The binder covers a surface of a LysR-family DNA-binding transcriptional regulator from Rhizobium that comprises exposed strands, a helix near the C-terminus, and neighboring loops and short helices. In the starting design, binder strand 1 pairs with a target strand, while helix 3 lies against the target helix. All structures and binding outcomes here are predictions from modeled complexes, not measurements.

Target: MADSSLKARRLGDLRAVVFGSPAYFATYGRPEHPDDLIRHQCVLRHAEGSGETWTFRIGGRRKAVRVHGRFGSDSAAATHAAVASGLGIGLTPLWQIRSLVDEGTVEVVLEDFEDSKIPIYAVWPSGKIPLAKTRLFVNELAARLKRERL

Starting binder, 94 residues: DENTYELYIFQGSLSELEDLEEGEEYDVDGLLDYLRENAVSSEELDEIIREYFEASDEDRERLLEELIDLIMRFLRENADRPVAIRMRYRNELR

A model of the two together, with the target as the first chain:
């Protein structure tokens, strides 16, 4: 590297959660284990293809579960709308759907099997930059992220 | 340019950092090329970081809030996949 050494700090972690609408669950049941997802329509995070892999923690081990569905999109907003409309079960960072959960528009399921924490880091050069202002920025961003109840 | 530095907020898994505990600072090597490959940037981010670093004490809190609001917007818009938010700063301080 041509630059001075870098500093890194982990600011927090996002929860990735499985969620669905109450109407979907009333019609098709709630999954109680990640293996149940094979029997459900899952809203995919890719516009192409009919399946993808979601990772869970089962008995202390990471396990990949193949999920399938009729609808997929590269747009997070489109997948959230699809789940809220009852098209299936989705996987997304909790903070993106917090308002939908608080309103009861969607419900989080399979919480005991969550594996996905998505870390957030700050990375900055260790010299020649205003260190005090950099640390203030990093500290205030970390505080904001904690207030978001990731 | 030796006086141009890049700051990053990275959302995603990094094998080099997987052992970091929340809140602790660590020295790291060899990350810059990887972060650049996943970078999102804008003139708005670069202008706000510059204004913040150059701000008087009186303007600092307002500019910090604006910078953080903009970072939060980018994180939210890209929360479903790895993203590095790049802020480029030219260091005029000597």
């Amino acid at each position: 590297m041509a630059d001075s050494s870098l500093k890194a700090r982990r600011l927090g972690d996002l929860r990735a959660v499985v969620f669905g609408s109450p109407a979907y669950f009333a019609t098709y049941g709630r999954p109680e284990h990640p293996d149940d997802l094979i029997r459900h329509q899952c809203v995919l995070r890719h516009a192409e293809g009919s399946g993808e892999t979601w990772t869970f923690r089962i008995g202390g081990r990471r396990k990949a579960v193949r999920v399938h569905g009729r609808f997929g999109s590269d747009s997070a907003a489109a997948t959230h709308a699809a789940v809220a409309s009852g098209l299936g079960i989705g996987l997304t960072p909790l903070w993106q759907i917090r308002s939908l959960v608080d309103e009861g528009t969607v419900e989080v399921v399979l919480e005991d099997f969550e594996d996905s924490k998505i870390p957030i880091y700050a990375v900055w050069p260790s010299g020649k930059i205003p260190l005090a202002k950099t640390r203030l920025f990093v500290n205030e961003l970390a505080a904001r992220l904690k207030r978001e109840r990731l | 340019d030796e006086n141009t530095y890049e700051l990053y907020i990275f959302q995603g898994s990094l094998s080099e950092l997987e052992d970091l505990e929340e809140g602790e600072e660590y020295d790291v090597d060899g990350l810059l090329d990887y972060l650049r490959e996943n970078a999102v940037s804008s003139e708005e981010l670069d202008e706000i970081i510059r204004e913040y670093f150059e701000a008087s004490d009186e303007d600092r809190e307002r500019l910090l809030e604006e910078l953080i609001d903009l970072i939060m917007r980018f994180l939210r818009e890209n929360a479903d996949r790895p993203v590095a938010i790049r802020m480029r700063y030219r260091n005029e301080l000597r």

Each candidate mutates the working design, the best binder so far.

## Candidate 1

Assuming the binder acquires L14->S + F53->E + A79->D, the complex is predicted to be about as stable as before. S14 drops a marginal contact with target Y121. In helix 2, E53 loses the ring's packing against target P130, K133 and T134 but retains a backbone hydrogen bond to K133. Loop residue D79 forms a salt bridge with target R45, possibly offsetting these losses.

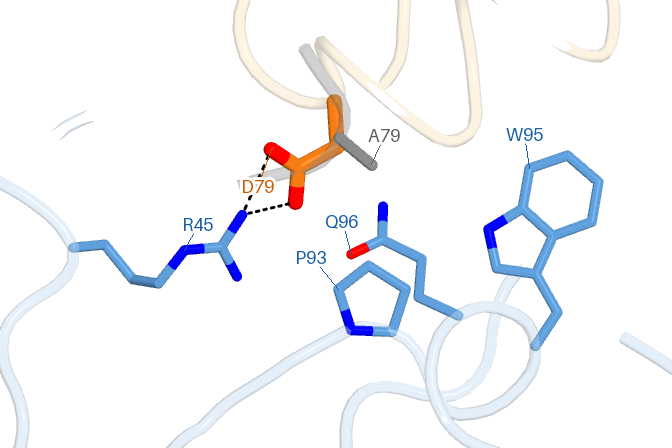
A79->D near target R45, P93, W95 and Q96, with the old side chain gray, the new one orange and target residues blue. Each close-up shows one of several predicted models, with close polar atoms joined by dashes; the description keeps to bonds found in a majority of the models.

## Candidate 2

With I68->D + D69->W + L75->A in helix 3, modeled binding drops sharply. D68 forms a salt bridge with target R144 but abandons F137, E140 and L141. W69 loses the aspartate's bridge to R144, A75 leaves target W95, and the binder shifts. Stripping hydrophobic side chains from this helix face is a likely cause.

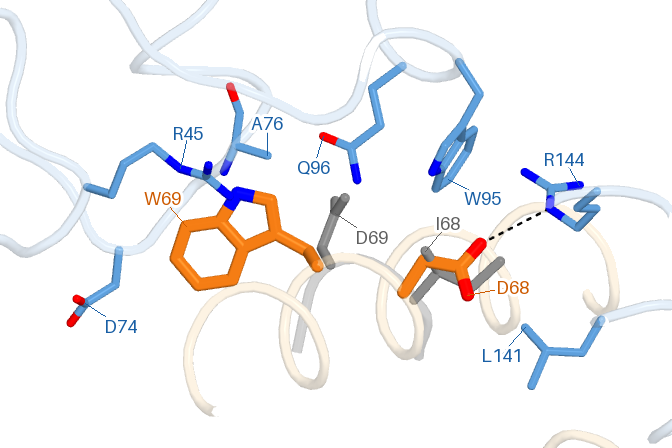
I68->D + D69->W near target W95, L141 and R144, with the old binder overlaid on the new pose.

## Candidate 3

If we introduce I9->T + Y26->L + L75->M, predicted binding is much looser. In strand 1, the smaller, polar T9 only grazes target A122 and L141, where isoleucine fitted closely. L26 gains backbone pairing with target L6, M75 still meets target W95, and the binder shifts. Lost hydrophobic contact at position 9 is a plausible, though not isolated, cause.

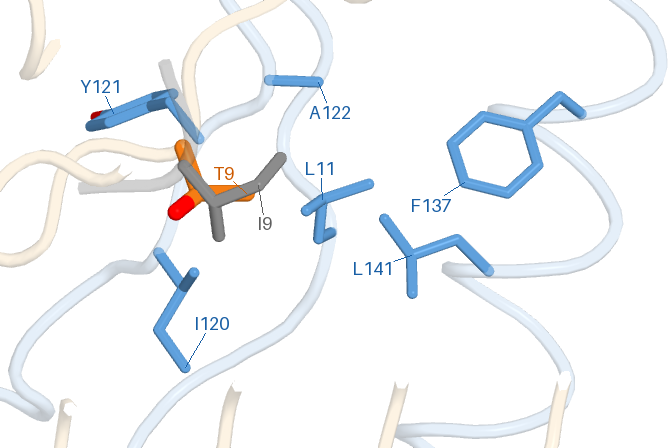
I9->T near target A122, F137 and L141.

## Candidate 4

For Y8->P + Q11->Y + L14->D, the prediction is little change from the working design. Proline has no amide hydrogen, and P8 loses the backbone bond to target V123, touching T134 instead. Y11 and D14 make only slight contact. The binder shifts, and its E77 and D80 gain hydrogen bonds to target Q96, which may compensate for the disturbed strand.

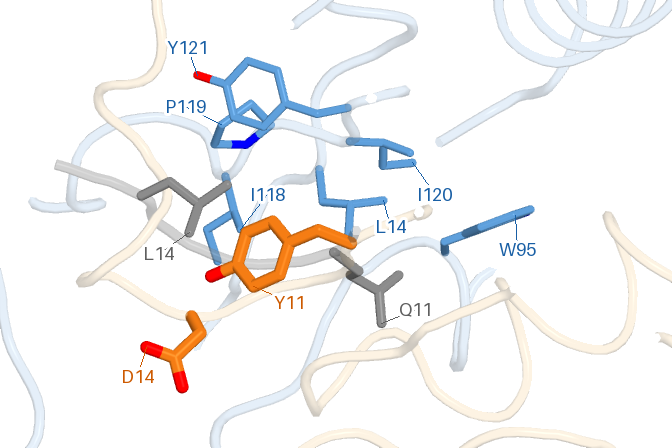
Q11->Y + L14->D near target L14, I118, P119 and I120.

## Candidate 5

E22->D + R81->L + L93->V is expected to leave the binder about equally potent. None of the original loop residues holds a persistent contact. D22 now reaches target R9 and L81 reaches target I118, while V93 stays clear. These peripheral additions appear to count for little.

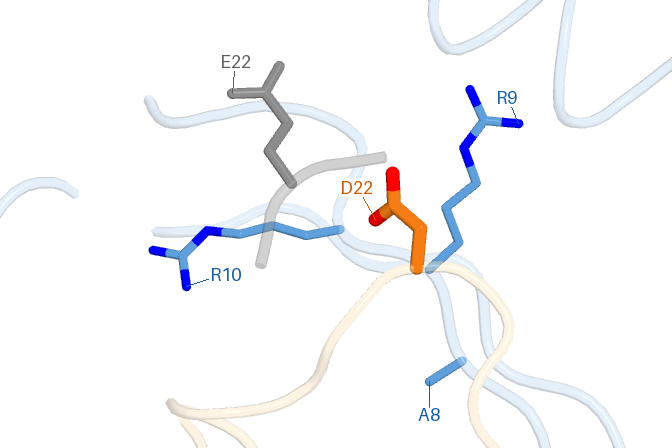
E22->D near target A8, R9 and R10, with the old binder overlaid on the new pose.

## Candidate 6

Given I9->Y + S13->G, the modeled complex is far less stable. Y9 contacts target I120 instead of A122 and L141, suggesting that the ring does not fit where isoleucine sat. G13 brushes target P119 as serine did, although added loop flexibility could also contribute.

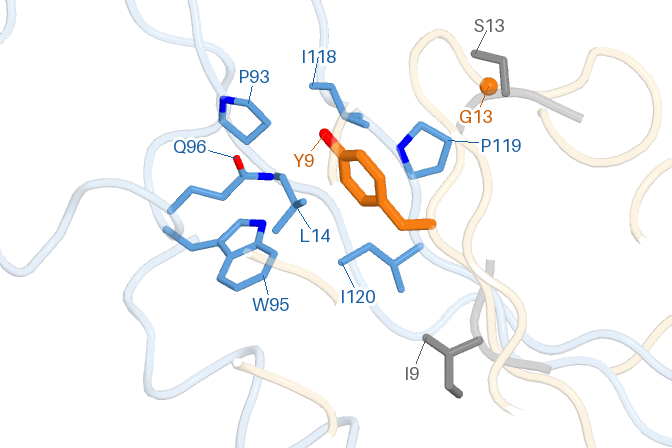
I9->Y + S13->G near target I118, P119 and I120, with the old binder overlaid on the new pose.

## Candidate 7

With L32->W + D80->H, modeled binding rises. In helix 1, W32 retains target L6 and extends to P125. Loop residue H80 lies against target R45, whereas aspartate touched A76, and binder E18 gains a backbone hydrogen bond to target R10. Either larger side chain could help by covering more surface. Both mutations enter the working design.

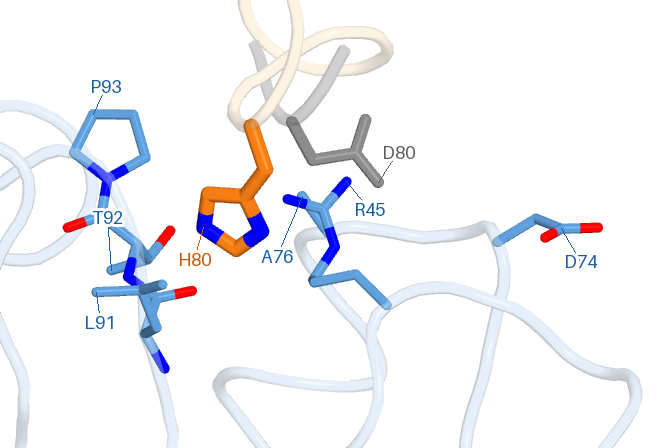
D80->H near target R45, A76 and P93.

## Candidate 8

Introducing D27->E + W32->L + F53->E gives tighter predicted binding. In strand 2, the longer E27 exchanges a salt bridge with target K7 for hydrogen bonds to S5 and S126, while still resting against K7. The restored L32 gives up target P125, and E53 only skims K133. The new hydrogen bonds may explain the gain, and neither aromatic ring appears essential. All three mutations are carried forward.

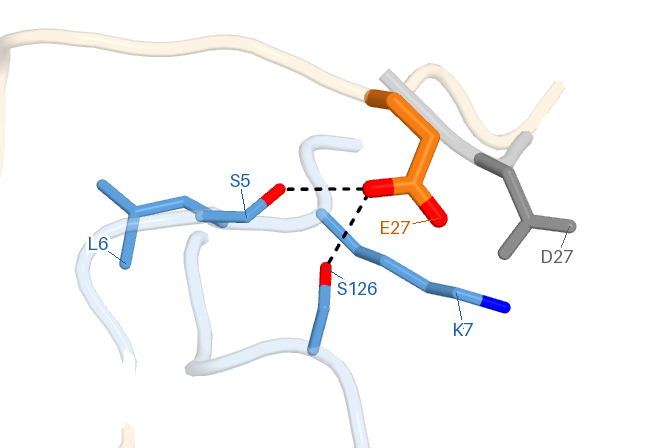
D27->E near target S5, K7 and S126.

## Candidate 9

For V28->N + A79->T, the prediction is a regression from the working design. In strand 2, V28 pairs with the backbone of target L6 and nestles against L6 and A8, whereas the polar N28 bonds to S4 instead. T79 loses target P93 and scarcely reaches Q96. Both losses of nonpolar contact could contribute.

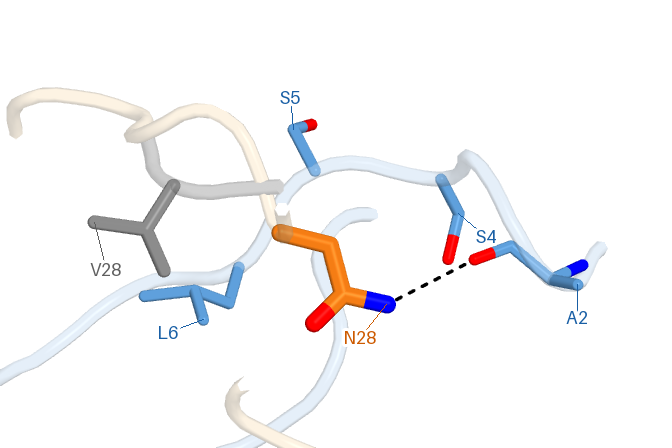
V28->N near target S4, S5 and L6, with the old binder overlaid on the new pose.

## Candidate 10

Q11->R + E22->D + Y26->Q is expected to make the binder less potent. R11 trades target L14 for I118, placing a charge beside hydrophobic residues. The shorter D22 keeps a salt bridge to target K146 and avoids the like-charged D13, but loses L11. Q26 preserves backbone pairing with target A8. These mixed changes single out no cause.

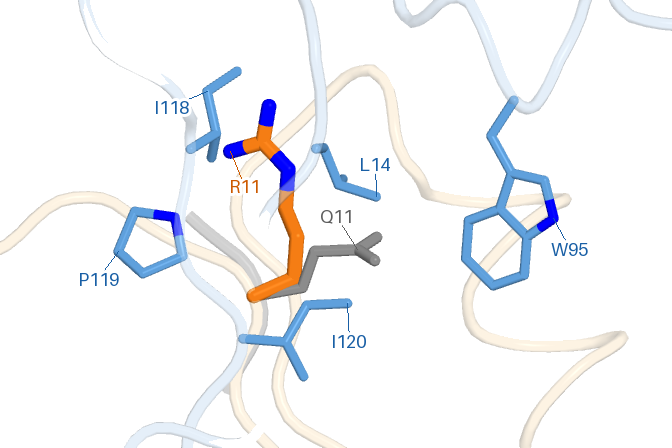
Q11->R near target L14, I118 and I120.

## Candidate 11

Assuming the binder acquires E6->D + E92->K, the complex is predicted to be more stable. In strand 1, D6 remains at the fringe of target V123, W124 and P125. K92 loses the glutamate's salt bridge to target K133. Meanwhile, binder Y52 and A55 gain backbone hydrogen bonds to K133, and binder L93 meets target L131. The mutated residues' own contacts do not explain the gain, which may be indirect. Both mutations are retained.

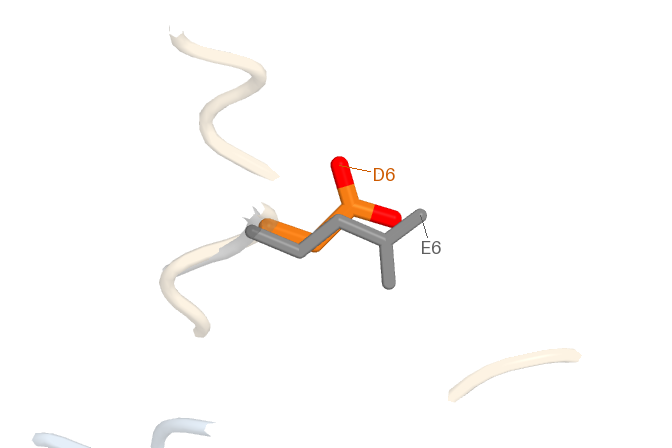
E6->D, with no target residue close enough to be drawn.

## Candidate 12

With H80->Q + Y89->H, modeled binding falls steeply. In the working design, H80 sits against target A76 and P93 and hydrogen-bonds to Q96, whereas Q80 only approaches R45. In strand 3, H89 contacts target I129 and P130 instead of T134. Binder T4 and Y5 also release target K128, so both ends of the interface appear disturbed.

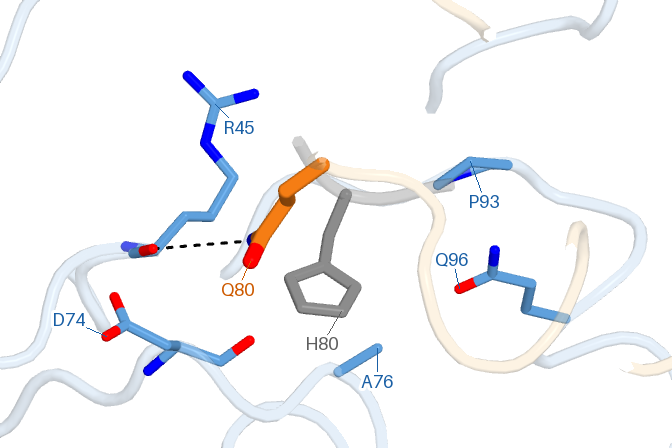
H80->Q near target R45, A76, P93 and Q96.

## Candidate 13

If we introduce I68->V + I71->F + N78->D, predicted binding is much weaker. The shorter V68 retains target R144 but loses F137, E140 and L141. The bulkier F71 keeps L141 but also loses F137, and D78 remains peripheral. Helix 3 seems to need the right shape as well as hydrophobicity.

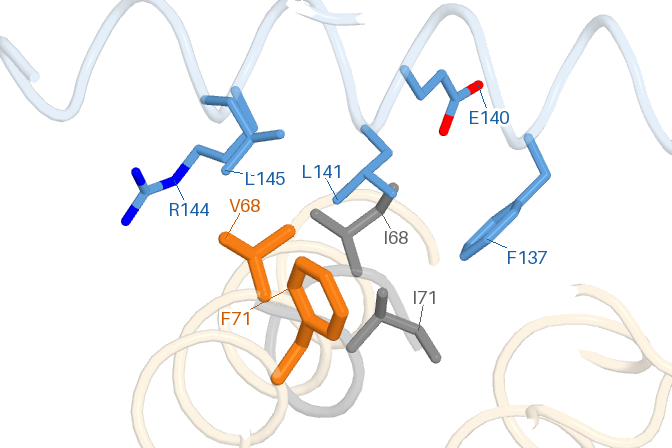
I68->V + I71->F near target F137, E140, L141 and R144.

## Candidate 14

For Y5->H + F10->M + L17->V, the prediction is essentially no change. H5 exchanges tyrosine's broad contact with target W124, P125, K128, P130 and T134 for L131. M10 and V17 both preserve backbone bonds and packing with target Y121, which may explain their tolerance. The contacts do not explain why losing Y5 costs so little.

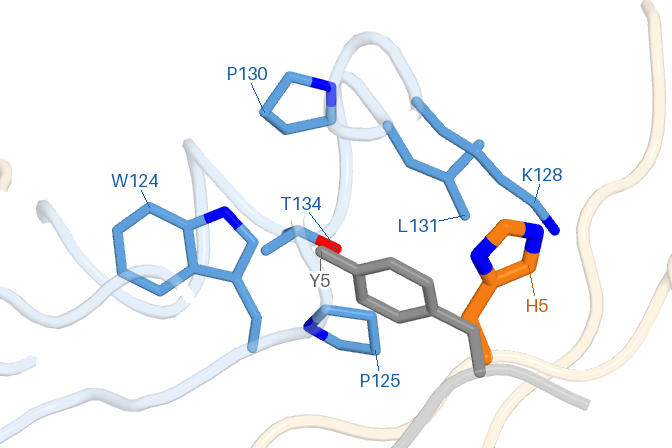
Y5->H near target W124, K128, P130 and L131.

## Candidate 15

L64->V + R76->G is expected to make the binder far less potent. V64 keeps target F137 but no longer reaches L136 or E140. G76 loses target W95 and Q96, bonding through its backbone to R45, and binder L75 also leaves W95. Both mutations remove bulk and favor helices less, so helix 3 may sit less securely.

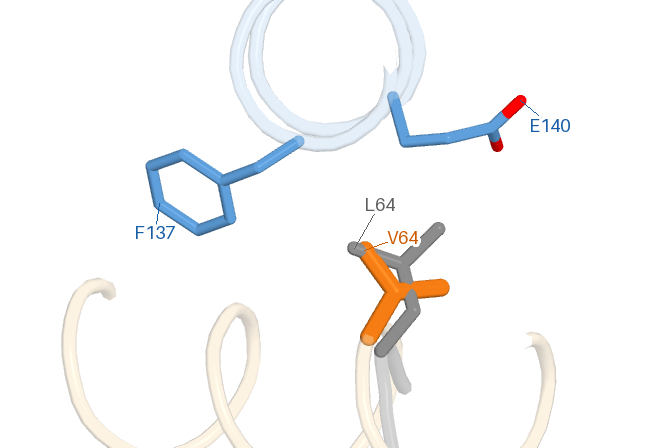
L64->V near target F137 and E140, with the old binder overlaid on the new pose.

## Candidate 16

Given Q11->Y + H80->D, the modeled complex is less stable. Y11 keeps target L14 and I120 and adds I118. D80 forms a salt bridge with target R45 but gives up A76, P93 and Q96. Together with candidates 7 and 12, this suggests that histidine suits the site, although position 80 never changes alone.

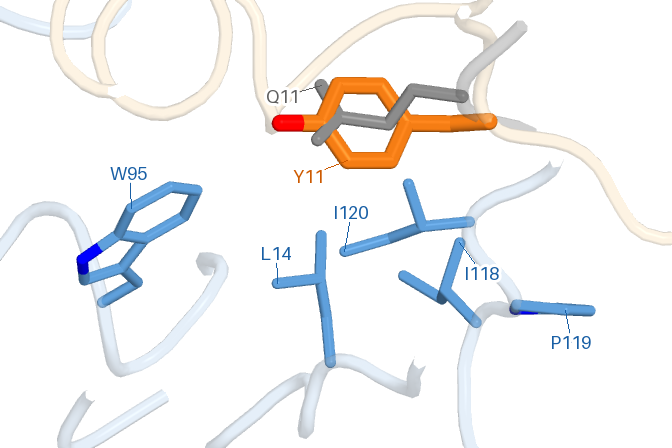
Q11->Y near target L14, I118 and I120.

## Candidate 17

With Y52->L + A79->D, modeled binding drops. In helix 2, L52 loses tyrosine's hydrogen bonds and packing with target K133, and binder A55 also releases that lysine. D79 bridges to target R45 and bonds to Q96, while binder E77 and H80 lose their bonds to Q96. Since D79 is tolerated in candidate 1, Y52->L is the likelier cause, though competition for Q96 may contribute.

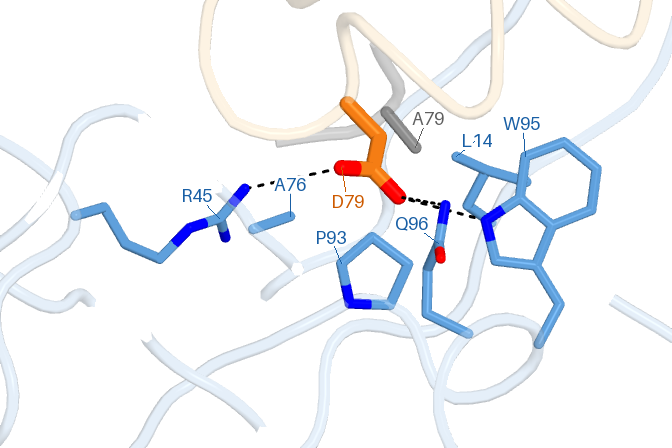
A79->D near target R45, P93 and Q96.

## Candidate 18

Introducing I9->L + F10->W gives much looser predicted binding. L9 keeps target A122 and L141 but loses F137, while W10 preserves the contacts with target Y121. Binder T4, A55 and Y89 also lose contacts. Isoleucine's branched, strand-favoring shape may matter, but a penalty from the larger tryptophan cannot be excluded.

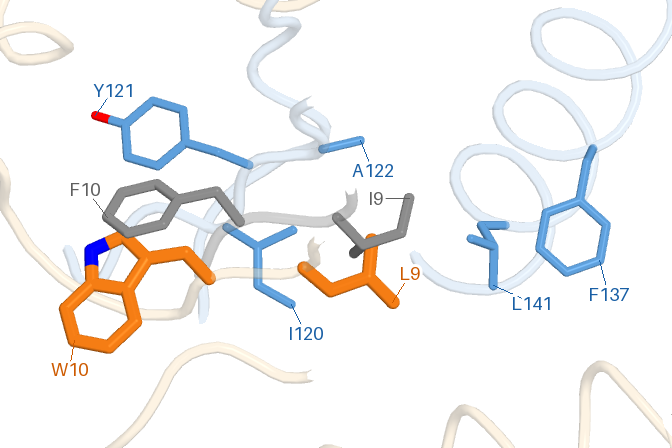
I9->L + F10->W near target Y121, A122, F137 and L141.

## Overall design

Candidate 11 is the best design, with a confidently modeled interface and far better predicted binding than the start. It carries E6->D + D27->E + F53->E + D80->H + E92->K.

Final binder: DENTYDLYIFQGSLSELEDLEEGEEYEVDGLLDYLRENAVSSEELDEIIREYEEASDEDRERLLEELIDLIMRFLRENAHRPVAIRMRYRNKLR

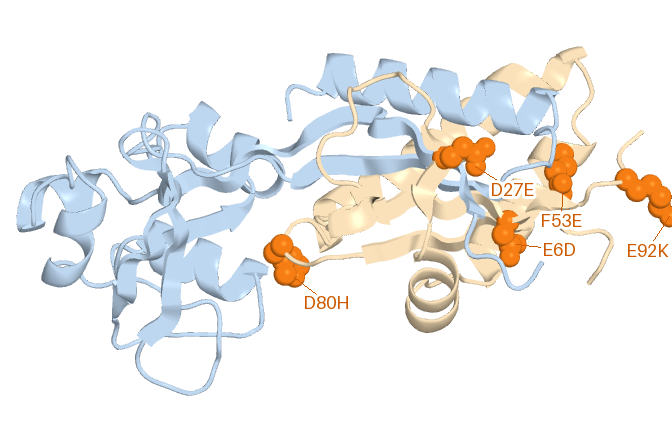
The final complex, with the target pale blue, the binder pale orange and side chains that differ from the start as orange spheres.

## What the target favors

The predictions favor a closely fitted hydrophobic core around target F137 and L141, supplied by binder I9, L64, I68 and I71, with M72, L75 and R76 covering target W95. Every candidate that replaces I9, L64, I68, I71, L75 or R76 fares far worse in the models, although each includes other mutations.

Backbone pairing flanks this core: binder strand 1 follows target P119 to V123, and strand 2 follows target L6 to A8, where nonpolar V28 appears preferable to asparagine. At the edges, the predictions favor histidine at binder position 80 beside target P93 and Q96, glutamate at 27 reaching target S5 and S126, and tyrosine at 52 against target K133. Binder positions 14 and 53 accept polar residues.

The changes to avoid are shortening, enlarging or charging the core's aliphatic side chains, and trading close packing for a salt bridge. No candidate that adds a bridge to target R45 or R144 improves predicted binding.